The target is a DUF4248 domain-containing protein.

Target sequence: MQENEVKKSAITINDYYAKLSKKEKSQILGYLITHYGFRYNTIQQKLTGKSDFNPRDLLVVKTVIKEDLWRSN

Starting nanobody (VHH), numbered sequentially along the chain: QLQLVESGGGLVQAGGSLRLSCTASGSVDVEGWFRQGPGKEREFVASISVSSGETYYVDSVKGRFTISRDNAKNTLYLQMNSLKSEDTAVYYCAADQELRGRIEIHWGKGTRVTVSS

Here is the predicted structure of the unmutated complex.
Amino acid sequence: MQENEVKKSAITINDYYAKLSKKEKSQILGYLITHYGFRYNTIQQKLTGKSDFNPRDLLVVKTVIKEDLWRSN
Amino acid sequence: QLQLVESGGGLVQAGGSLRLSCTASGSVDVEGWFRQGPGKEREFVASISVSSGETYYVDSVKGRFTISRDNAKNTLYLQMNSLKSEDTAVYYCAADQELRGRIEIHWGKGTRVTVSS
């Protein structure tokens, strides 16, 4: 599929995760594990692009990122 | 620009039922419901894939809530049965227009559900 559309603020989950600091990566992983029951190895592989998200996980992870829920407060 | 128009919220007695609706102004790939109760974080409730019809629910609503979609009307539904006071929340329709991992989520304004005992 060709990428011909304008992508204003949109980035991939993998790009977002890659740009986080080590501390921030630990924070978002901890949030997802604690609040949504992801297993560490599974969610880490999905966030780094080594495996695919299912539709439910996509909606949840995108929401957590978009709303900055993992930054708490 | 995608718009999500919600309806169906209200006041209902415990044990009662309510049906929420959300009509999308354009194509979506995954839709779902989130809710935010008093003093709580926004939490996932249910989702449905438009293409496959595959559904997912948080454990606390399984067997009580049913998510469905009328593709011809581009409308998402949440049938909520056996309501409990803990279901009191603002319910938000959420939509993802692409499944490829881009962070592009659209929200409705929310509809308030209050379950009284």

The structures and outcomes that follow are all computed predictions, untested by experiment.

## Design 1: Ile105

The first change puts leucine in place of Ile105, in the binder's CDR3. Predicted binding is about as strong as for the starting design, which remains the running best. Isoleucine rests against Leu59 and Lys62 on a target helix, while leucine keeps Lys62 and trades Leu59 for Thr63. Either aliphatic shape seems to suit this surface.

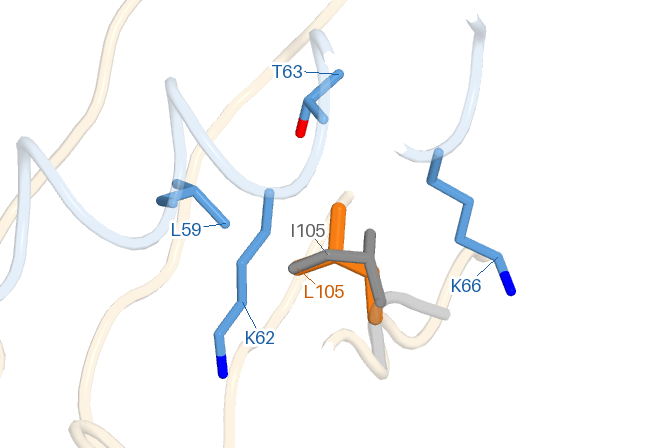
Leucine (orange) in place of Ile105 (gray), with target Leu59, Lys62, Thr63 and Lys66 (blue). Only one of the repeated predictions is pictured each time, with dashes for its possible hydrogen bonds; the text goes by what most predictions agree on, which may be fewer bonds.

## Design 2: Arg102, Ile103, Ile105

With aspartate in place of both Arg102 and Ile103, and tyrosine in place of Ile105, the variant is predicted to bind less strongly than the running best. Ile103 pairs its backbone with target Ile11 and nestles among Ile11, Thr12, Ile13, Tyr16 and Ile65. A carboxylate would probably be costly in that largely hydrophobic patch, but the variant cannot be placed reliably and no change is isolated.

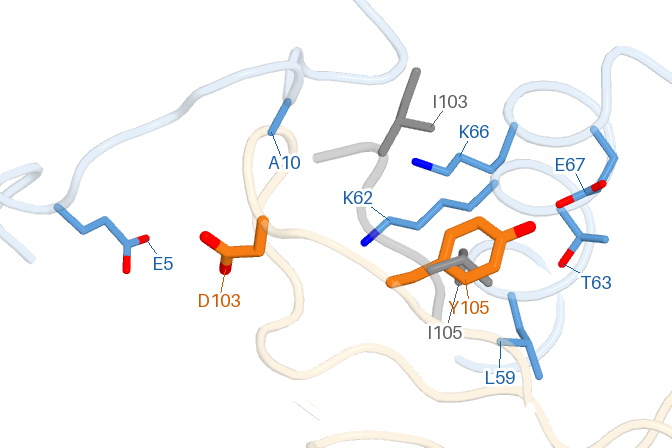
Aspartate at 103 and tyrosine at 105, overlaid on the earlier pose, with target Ala10, Leu59 and Lys62.

## Design 3: Gly32

With leucine in place of Gly32, just after CDR1, predicted binding deteriorates. The glycine only grazes target Leu59, and the variant has no dependable binding geometry. My inference is that the target helix lies too close to admit a large side chain.

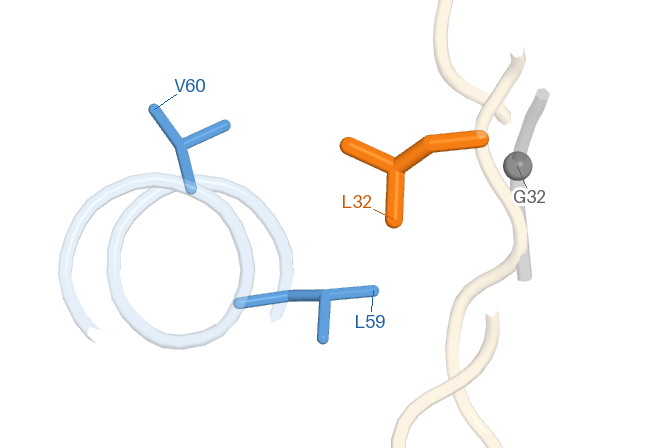
Leucine in place of Gly32, with target Leu59 and Val60.

## Design 4: Arg102, Ile103, Glu104

Tyrosine in place of Arg102, arginine in place of Ile103 and lysine in place of Glu104 together make a predicted setback. Originally, the Arg102 backbone hydrogen-bonds to target Lys62, which Glu104 hardly reaches. The new contacts are uncertain, though a charge at hydrophobic position 103 is again a plausible culprit.

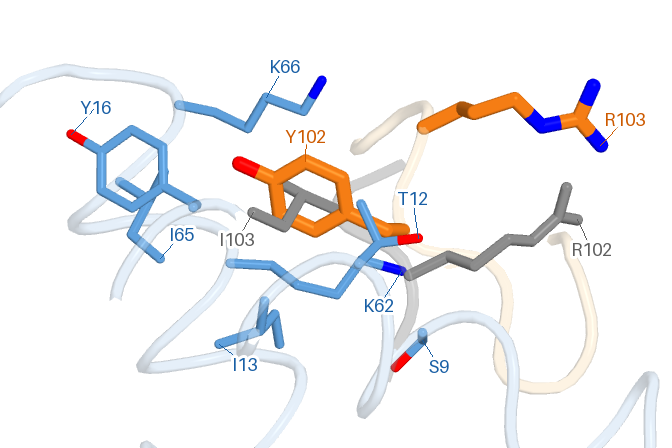
Tyrosine at 102 and arginine at 103, with target Ile13, Tyr16, Lys62 and Ile65.

## Design 5: Ser47, Arg102, Ile103

With glutamate in place of Ser47 and tyrosine in place of both Arg102 and Ile103, the binder is expected to perform worse than the running best. Ser47, on the strand entering CDR2, brushes target Arg56 and Leu59. Larger residues there or at 103 could crowd the interface, but no trustworthy structure confirms this.

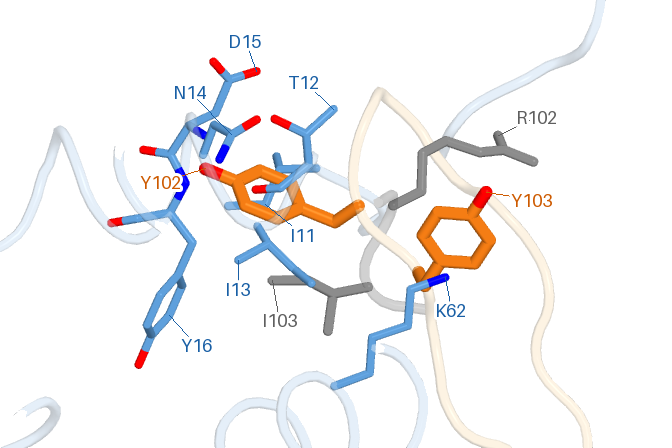
Tyrosines at 102 and 103, overlaid on the earlier pose, with target Ile11, Ile13, Tyr16 and Lys62.

## Design 6: Glu98

With glutamine in place of Glu98 in CDR3, computed affinity hardly moves. The backbone hydrogen bond to target Lys62 disappears and glutamine merely skims Leu58, while binder Arg102 gains a hydrogen bond to the backbone of target Ser9. These effects may cancel, and the starting design stays the running best.

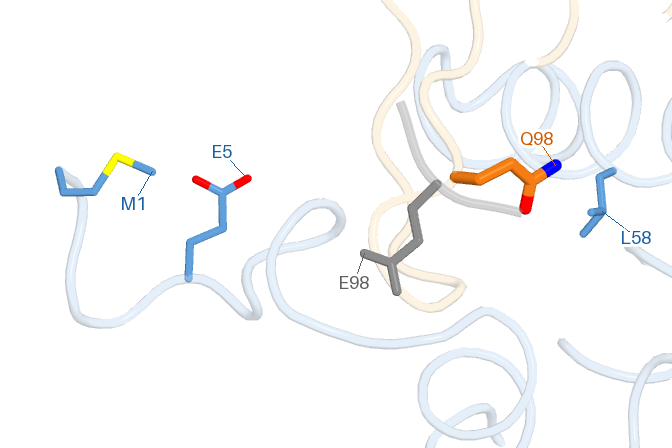
Glutamine in place of Glu98, with target Met1, Glu5 and Leu58.

## Design 7: Gly32

Next comes arginine in place of Gly32. This binder is predicted to bind more weakly than the running best. Where glycine fits beside target Leu59, arginine yields no credible arrangement. Since both a hydrophobic and a charged replacement fare worse, size is the likelier problem.

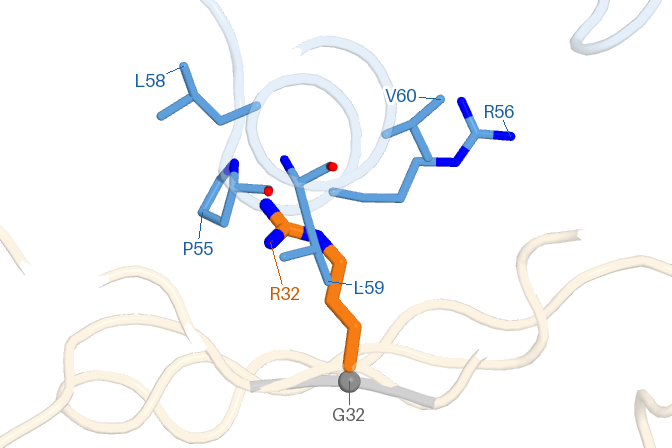
Arginine in place of Gly32, overlaid on the earlier pose, with target Pro55, Arg56 and Leu59.

## Design 8: Tyr56

With arginine in place of Tyr56, on the strand leaving CDR2, the variant is predicted to bind far more strongly and becomes the running best. Tyrosine simply leans on the target's own Arg56. The new arginine keeps that contact, reaches target Phe38, hydrogen-bonds to the Tyr36 backbone and forms a salt bridge with Asp57. A long cationic side chain seems well matched to this aromatic and acidic site.

Nearby, binder Ser47 and the Thr55 backbone gain hydrogen bonds to target Arg56, and binder Glu54 to target Asn54. Binder Phe44 loses its contact with target Arg56, and Trp107 its hydrogen bond to target Glu67, apparently an affordable price.

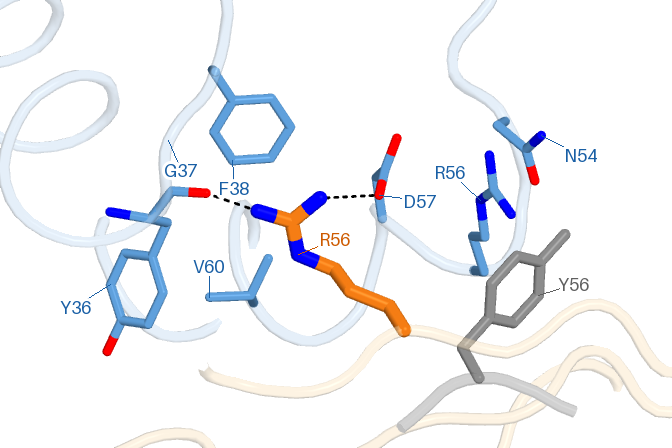
Arginine in place of Tyr56, with target Tyr36, Phe38, Arg56 and Asp57.

## Design 9: Arg56, Asp96, Leu99

With tyrosine in place of Arg56, glutamate in place of Asp96 and valine in place of Leu99, predicted binding deteriorates sharply. In the running best, Arg56 and Asp96 form salt bridges with target Asp57 and Lys62 respectively, and Leu99 covers target Pro55 and Leu58. The variant's placement is unresolved, but undoing the arginine probably contributes.

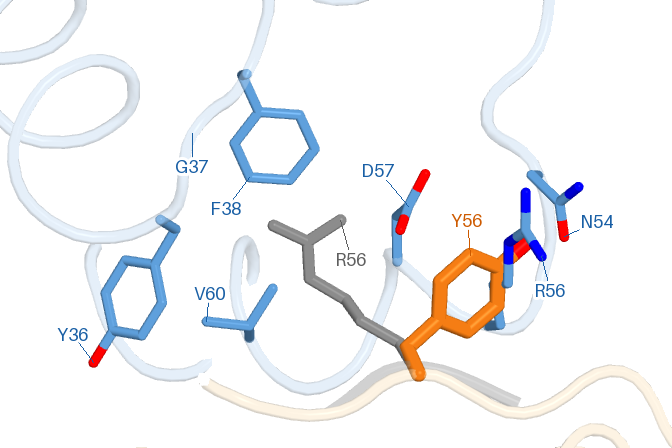
Tyrosine in place of Arg56, overlaid on the earlier pose, with target Tyr36, Phe38 and Asp57.

## Design 10: Ser49, Glu104

Alanine in place of Ser49, with isoleucine in place of Glu104, is a predicted improvement, and both are carried forward. In CDR2, alanine settles against target Pro55, which serine only brushes, and a methyl group suits that nonpolar ring. Position 104 stays at the fringe of target Lys62 with either residue. The contacts point toward alanine, but neither change is tested alone.

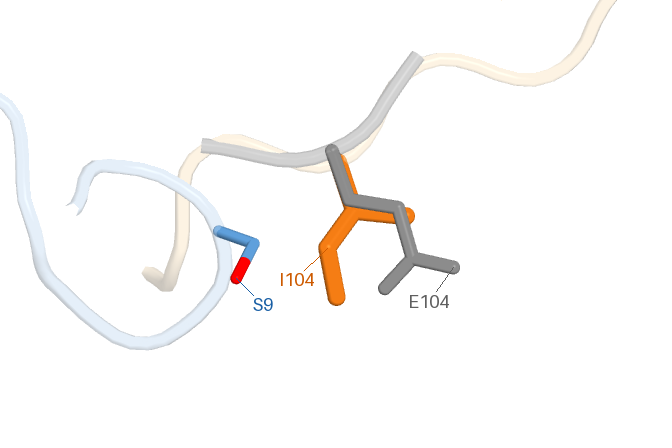
Isoleucine in place of Glu104, with target Ser9.

## Design 11: Leu99, Arg100

With valine in place of Leu99 and tyrosine in place of Arg100, both in CDR3, the binder is expected to perform far worse than the running best. The shorter valine scarcely reaches leucine's partners, target Pro55 and Leu58. Tyrosine forfeits arginine's salt bridge to target Asp52 and finds no lasting partner. Binder Asp96 and Ile105 also lose target Leu59 and Thr63 respectively, although Glu54 gains contact with target Arg56. Either change could be loosening the loop.

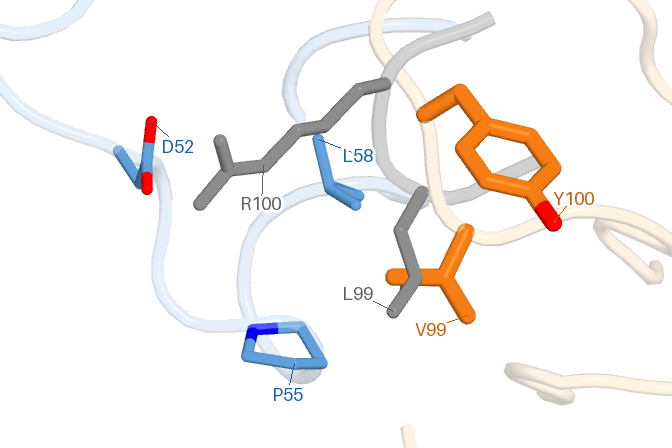
Valine at 99 and tyrosine at 100, with target Asp52, Pro55 and Leu58.

## Design 12: Arg56

With tyrosine in place of Arg56 alone, computed affinity moves steeply downward. Tyrosine still touches target Arg56 and hydrogen-bonds to the Tyr36 backbone, but loses Phe38 and the Asp57 salt bridge. Packing also thins at binder Ala49, Asp96 and Ile105. This isolates the arginine's value and suggests that its charge and reach are what count.

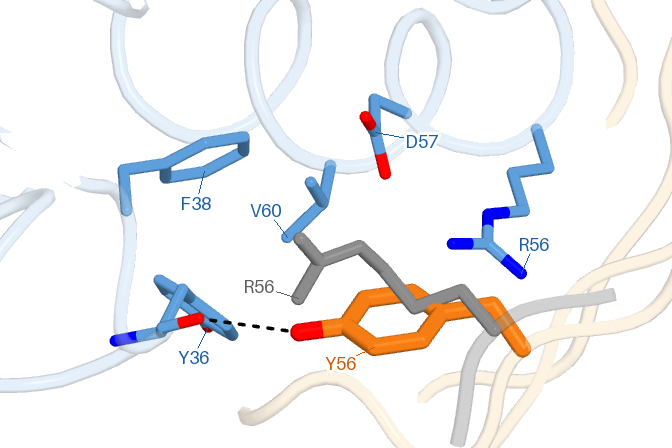
Tyrosine in place of Arg56, with target Tyr36, Phe38, Arg56 and Asp57.

## Design 13: Asp96, Arg100, Arg102

Here we have tryptophan in place of Asp96, histidine in place of Arg100 and aspartate in place of Arg102. Modelled binding is far weaker than for the running best, with no well-defined complex. The changes remove the salt-bridge partners of target Lys62 and Asp52, and an indole may not fit where aspartate lies against target Leu59.

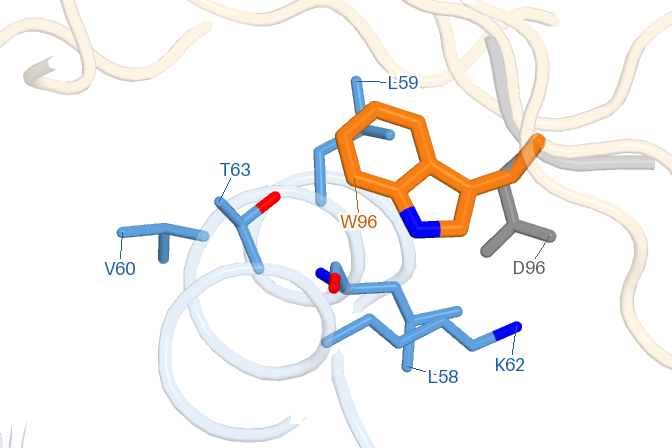
Tryptophan in place of Asp96, overlaid on the earlier pose, with target Leu58, Leu59 and Lys62.

## Design 14: Ile103

With phenylalanine in place of Ile103, the variant is predicted to bind far less strongly than the running best. The ring keeps most of isoleucine's neighbours, exchanging target Lys66 for Lys8, and binder Arg102 picks up target Ser9. However, the backbone pairing with target Ile11 is gone. I suspect the ring pushes the main chains apart, so hydrophobicity alone is not enough.

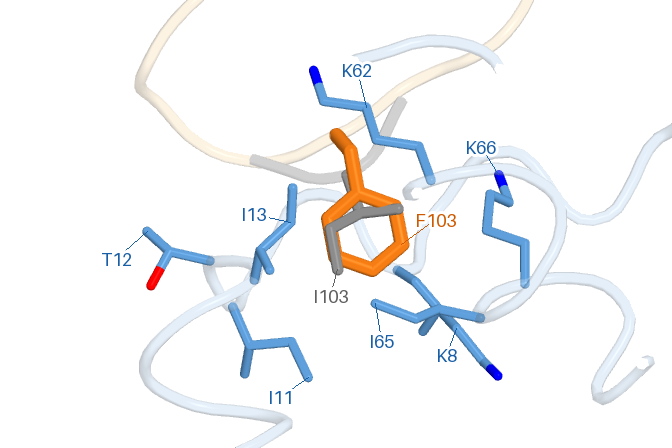
Phenylalanine in place of Ile103, with target Lys8, Ile11, Ile13 and Ile65.

## Design 15: Glu54, Arg102, Ile103

With tyrosine in place of both Glu54 and Ile103, and alanine in place of Arg102, predicted binding deteriorates greatly. In the running best, Glu54 hydrogen-bonds to target Asn54 and Arg102 lies against target Ala10. The new contacts cannot be read with confidence, but the phenylalanine result casts suspicion on the ring at 103.

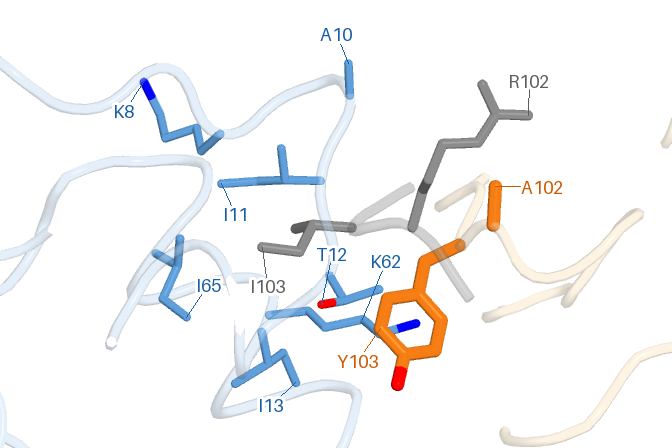
Alanine at 102 and tyrosine at 103, overlaid on the earlier pose, with target Ala10, Ile11 and Ile13.

## Design 16: Arg56, Arg102, Ile104

Tyrosine in place of Arg56, glycine in place of Arg102 and glutamate in place of Ile104 make a large predicted setback. Tyrosine retains only target Arg56, and the hydrogen bonds from binder Ser47, Glu54 and Thr55 vanish, though Trp107 regains target Glu67. Glycine keeps the backbone bond to target Lys62 but loses Ala10, and glutamate makes no stable contact. The change at 56 could explain much of this.

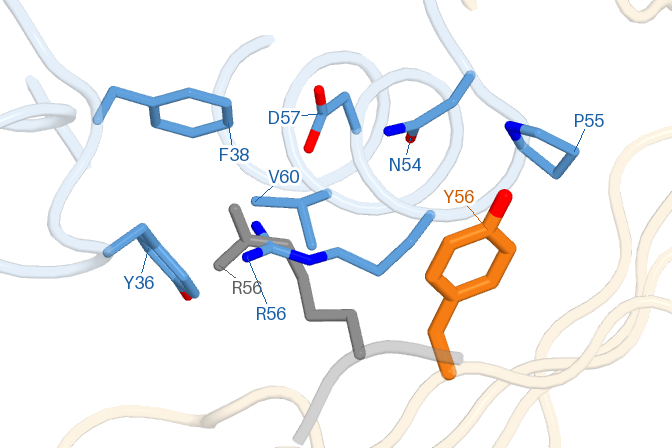
Tyrosine in place of Arg56, with target Phe38, Asn54, Arg56 and Asp57.

## Design 17: Leu99, Ile103

With tyrosine in place of both Leu99 and Ile103, the binder is expected to perform far worse than the running best. Leu99 fits against target Pro55 and Leu58, and Ile103 between the target's Ile11 loop and its helix. No convincing pose emerges for the tyrosines, which may be too bulky at one or both sites.

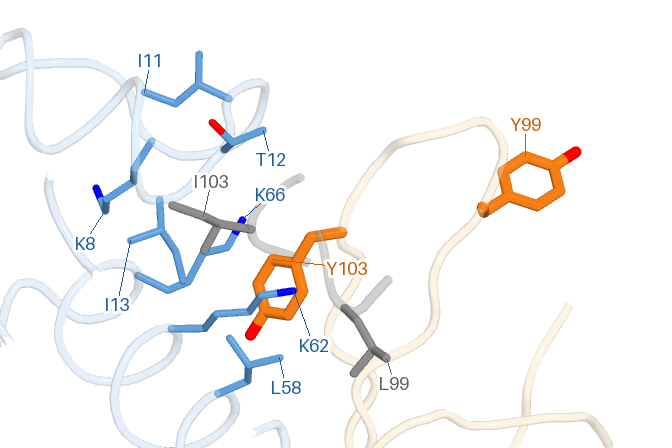
Tyrosines at 99 and 103, overlaid on the earlier pose, with target Ile11, Ile13, Leu58 and Lys62.

## Design 18: Val30, Glu54

With lysine in place of Val30 and alanine in place of Glu54, computed affinity falls a long way. Val30, in CDR1, covers target Pro55 and Leu59, an unpromising place for a charge, and alanine cannot make glutamate's hydrogen bond to target Asn54. Either could matter, and the variant's geometry is uncertain.

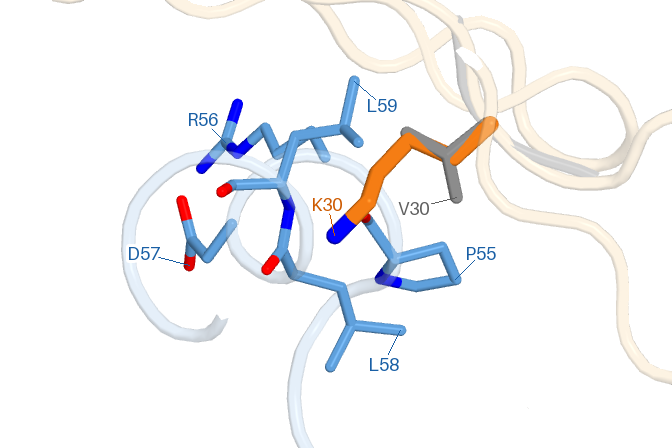
Lysine in place of Val30, overlaid on the earlier pose, with target Pro55 and Leu59.

## Design 19: Ser51, Thr55, Arg102

This design has lysine in place of Ser51, isoleucine in place of Thr55 and valine in place of Arg102. It is predicted to bind more strongly than the running best and replaces it. Position 51, in CDR2, has no persistent target contact before or after. Ile55 preserves the backbone hydrogen bond to target Arg56, and Val102 preserves both the backbone bond to target Lys62 and the Ala10 contact. The contacts therefore do not explain the gain, though β-branched residues might steady an extended backbone.

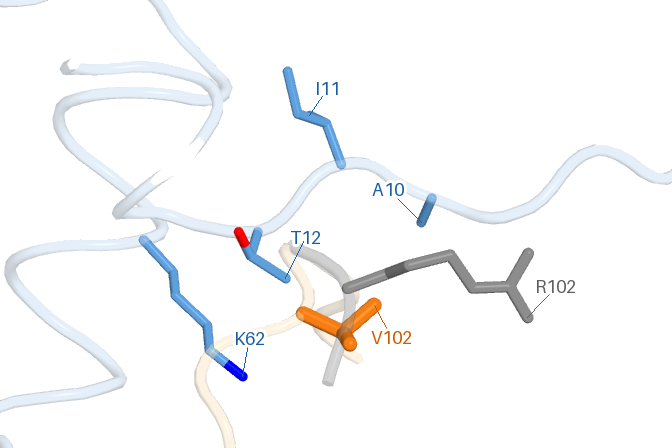
Valine in place of Arg102, with target Ala10, Ile11, Thr12 and Lys62.

## The resulting binder

Design 19 is the overall best, predicted to bind far more strongly than the start through a confidently modelled interface. It carries Ala49, Lys51, Ile55, Arg56, Val102 and Ile104.

Final sequence: QLQLVESGGGLVQAGGSLRLSCTASGSVDVEGWFRQGPGKEREFVASIAVKSGEIRYVDSVKGRFTISRDNAKNTLYLQMNSLKSEDTAVYYCAADQELRGVIIIHWGKGTRVTVSS

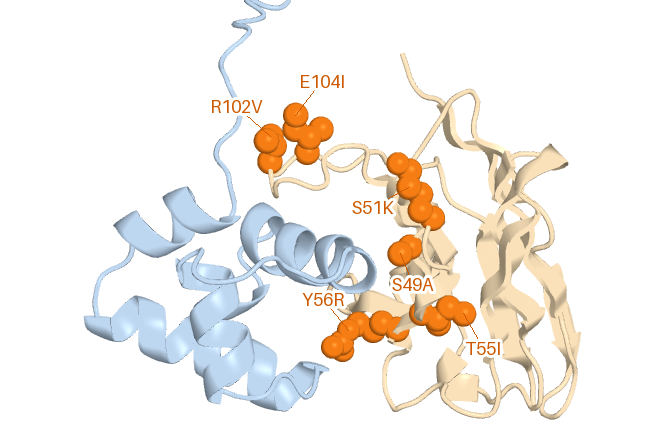
The final complex, with the target pale blue, the binder pale orange and side chains differing from the start as orange spheres.

## What the target wants

The predictions most clearly favor arginine at binder position 56, engaging target Asp57, Phe38 and the Tyr36 backbone, and isoleucine at 103, filling a hydrophobic patch while pairing its backbone with target Ile11.

Along the target helix from Pro55 to Thr63, they favor nonpolar binder residues: Val30, Phe34, Ala49, Leu99, Trp107, and isoleucine or leucine at 105. They also support keeping Asp96 opposite target Lys62, Glu54 opposite target Asn54, and possibly Arg100, although these are changed only in combinations. Position 102 bonds through its backbone and accepts valine as well as arginine.

The predictions argue against large side chains at 32, tyrosine at 56 and aromatic rings at 103. Less directly, they also disfavor charges at 30 or 103 and a shorter side chain at 99.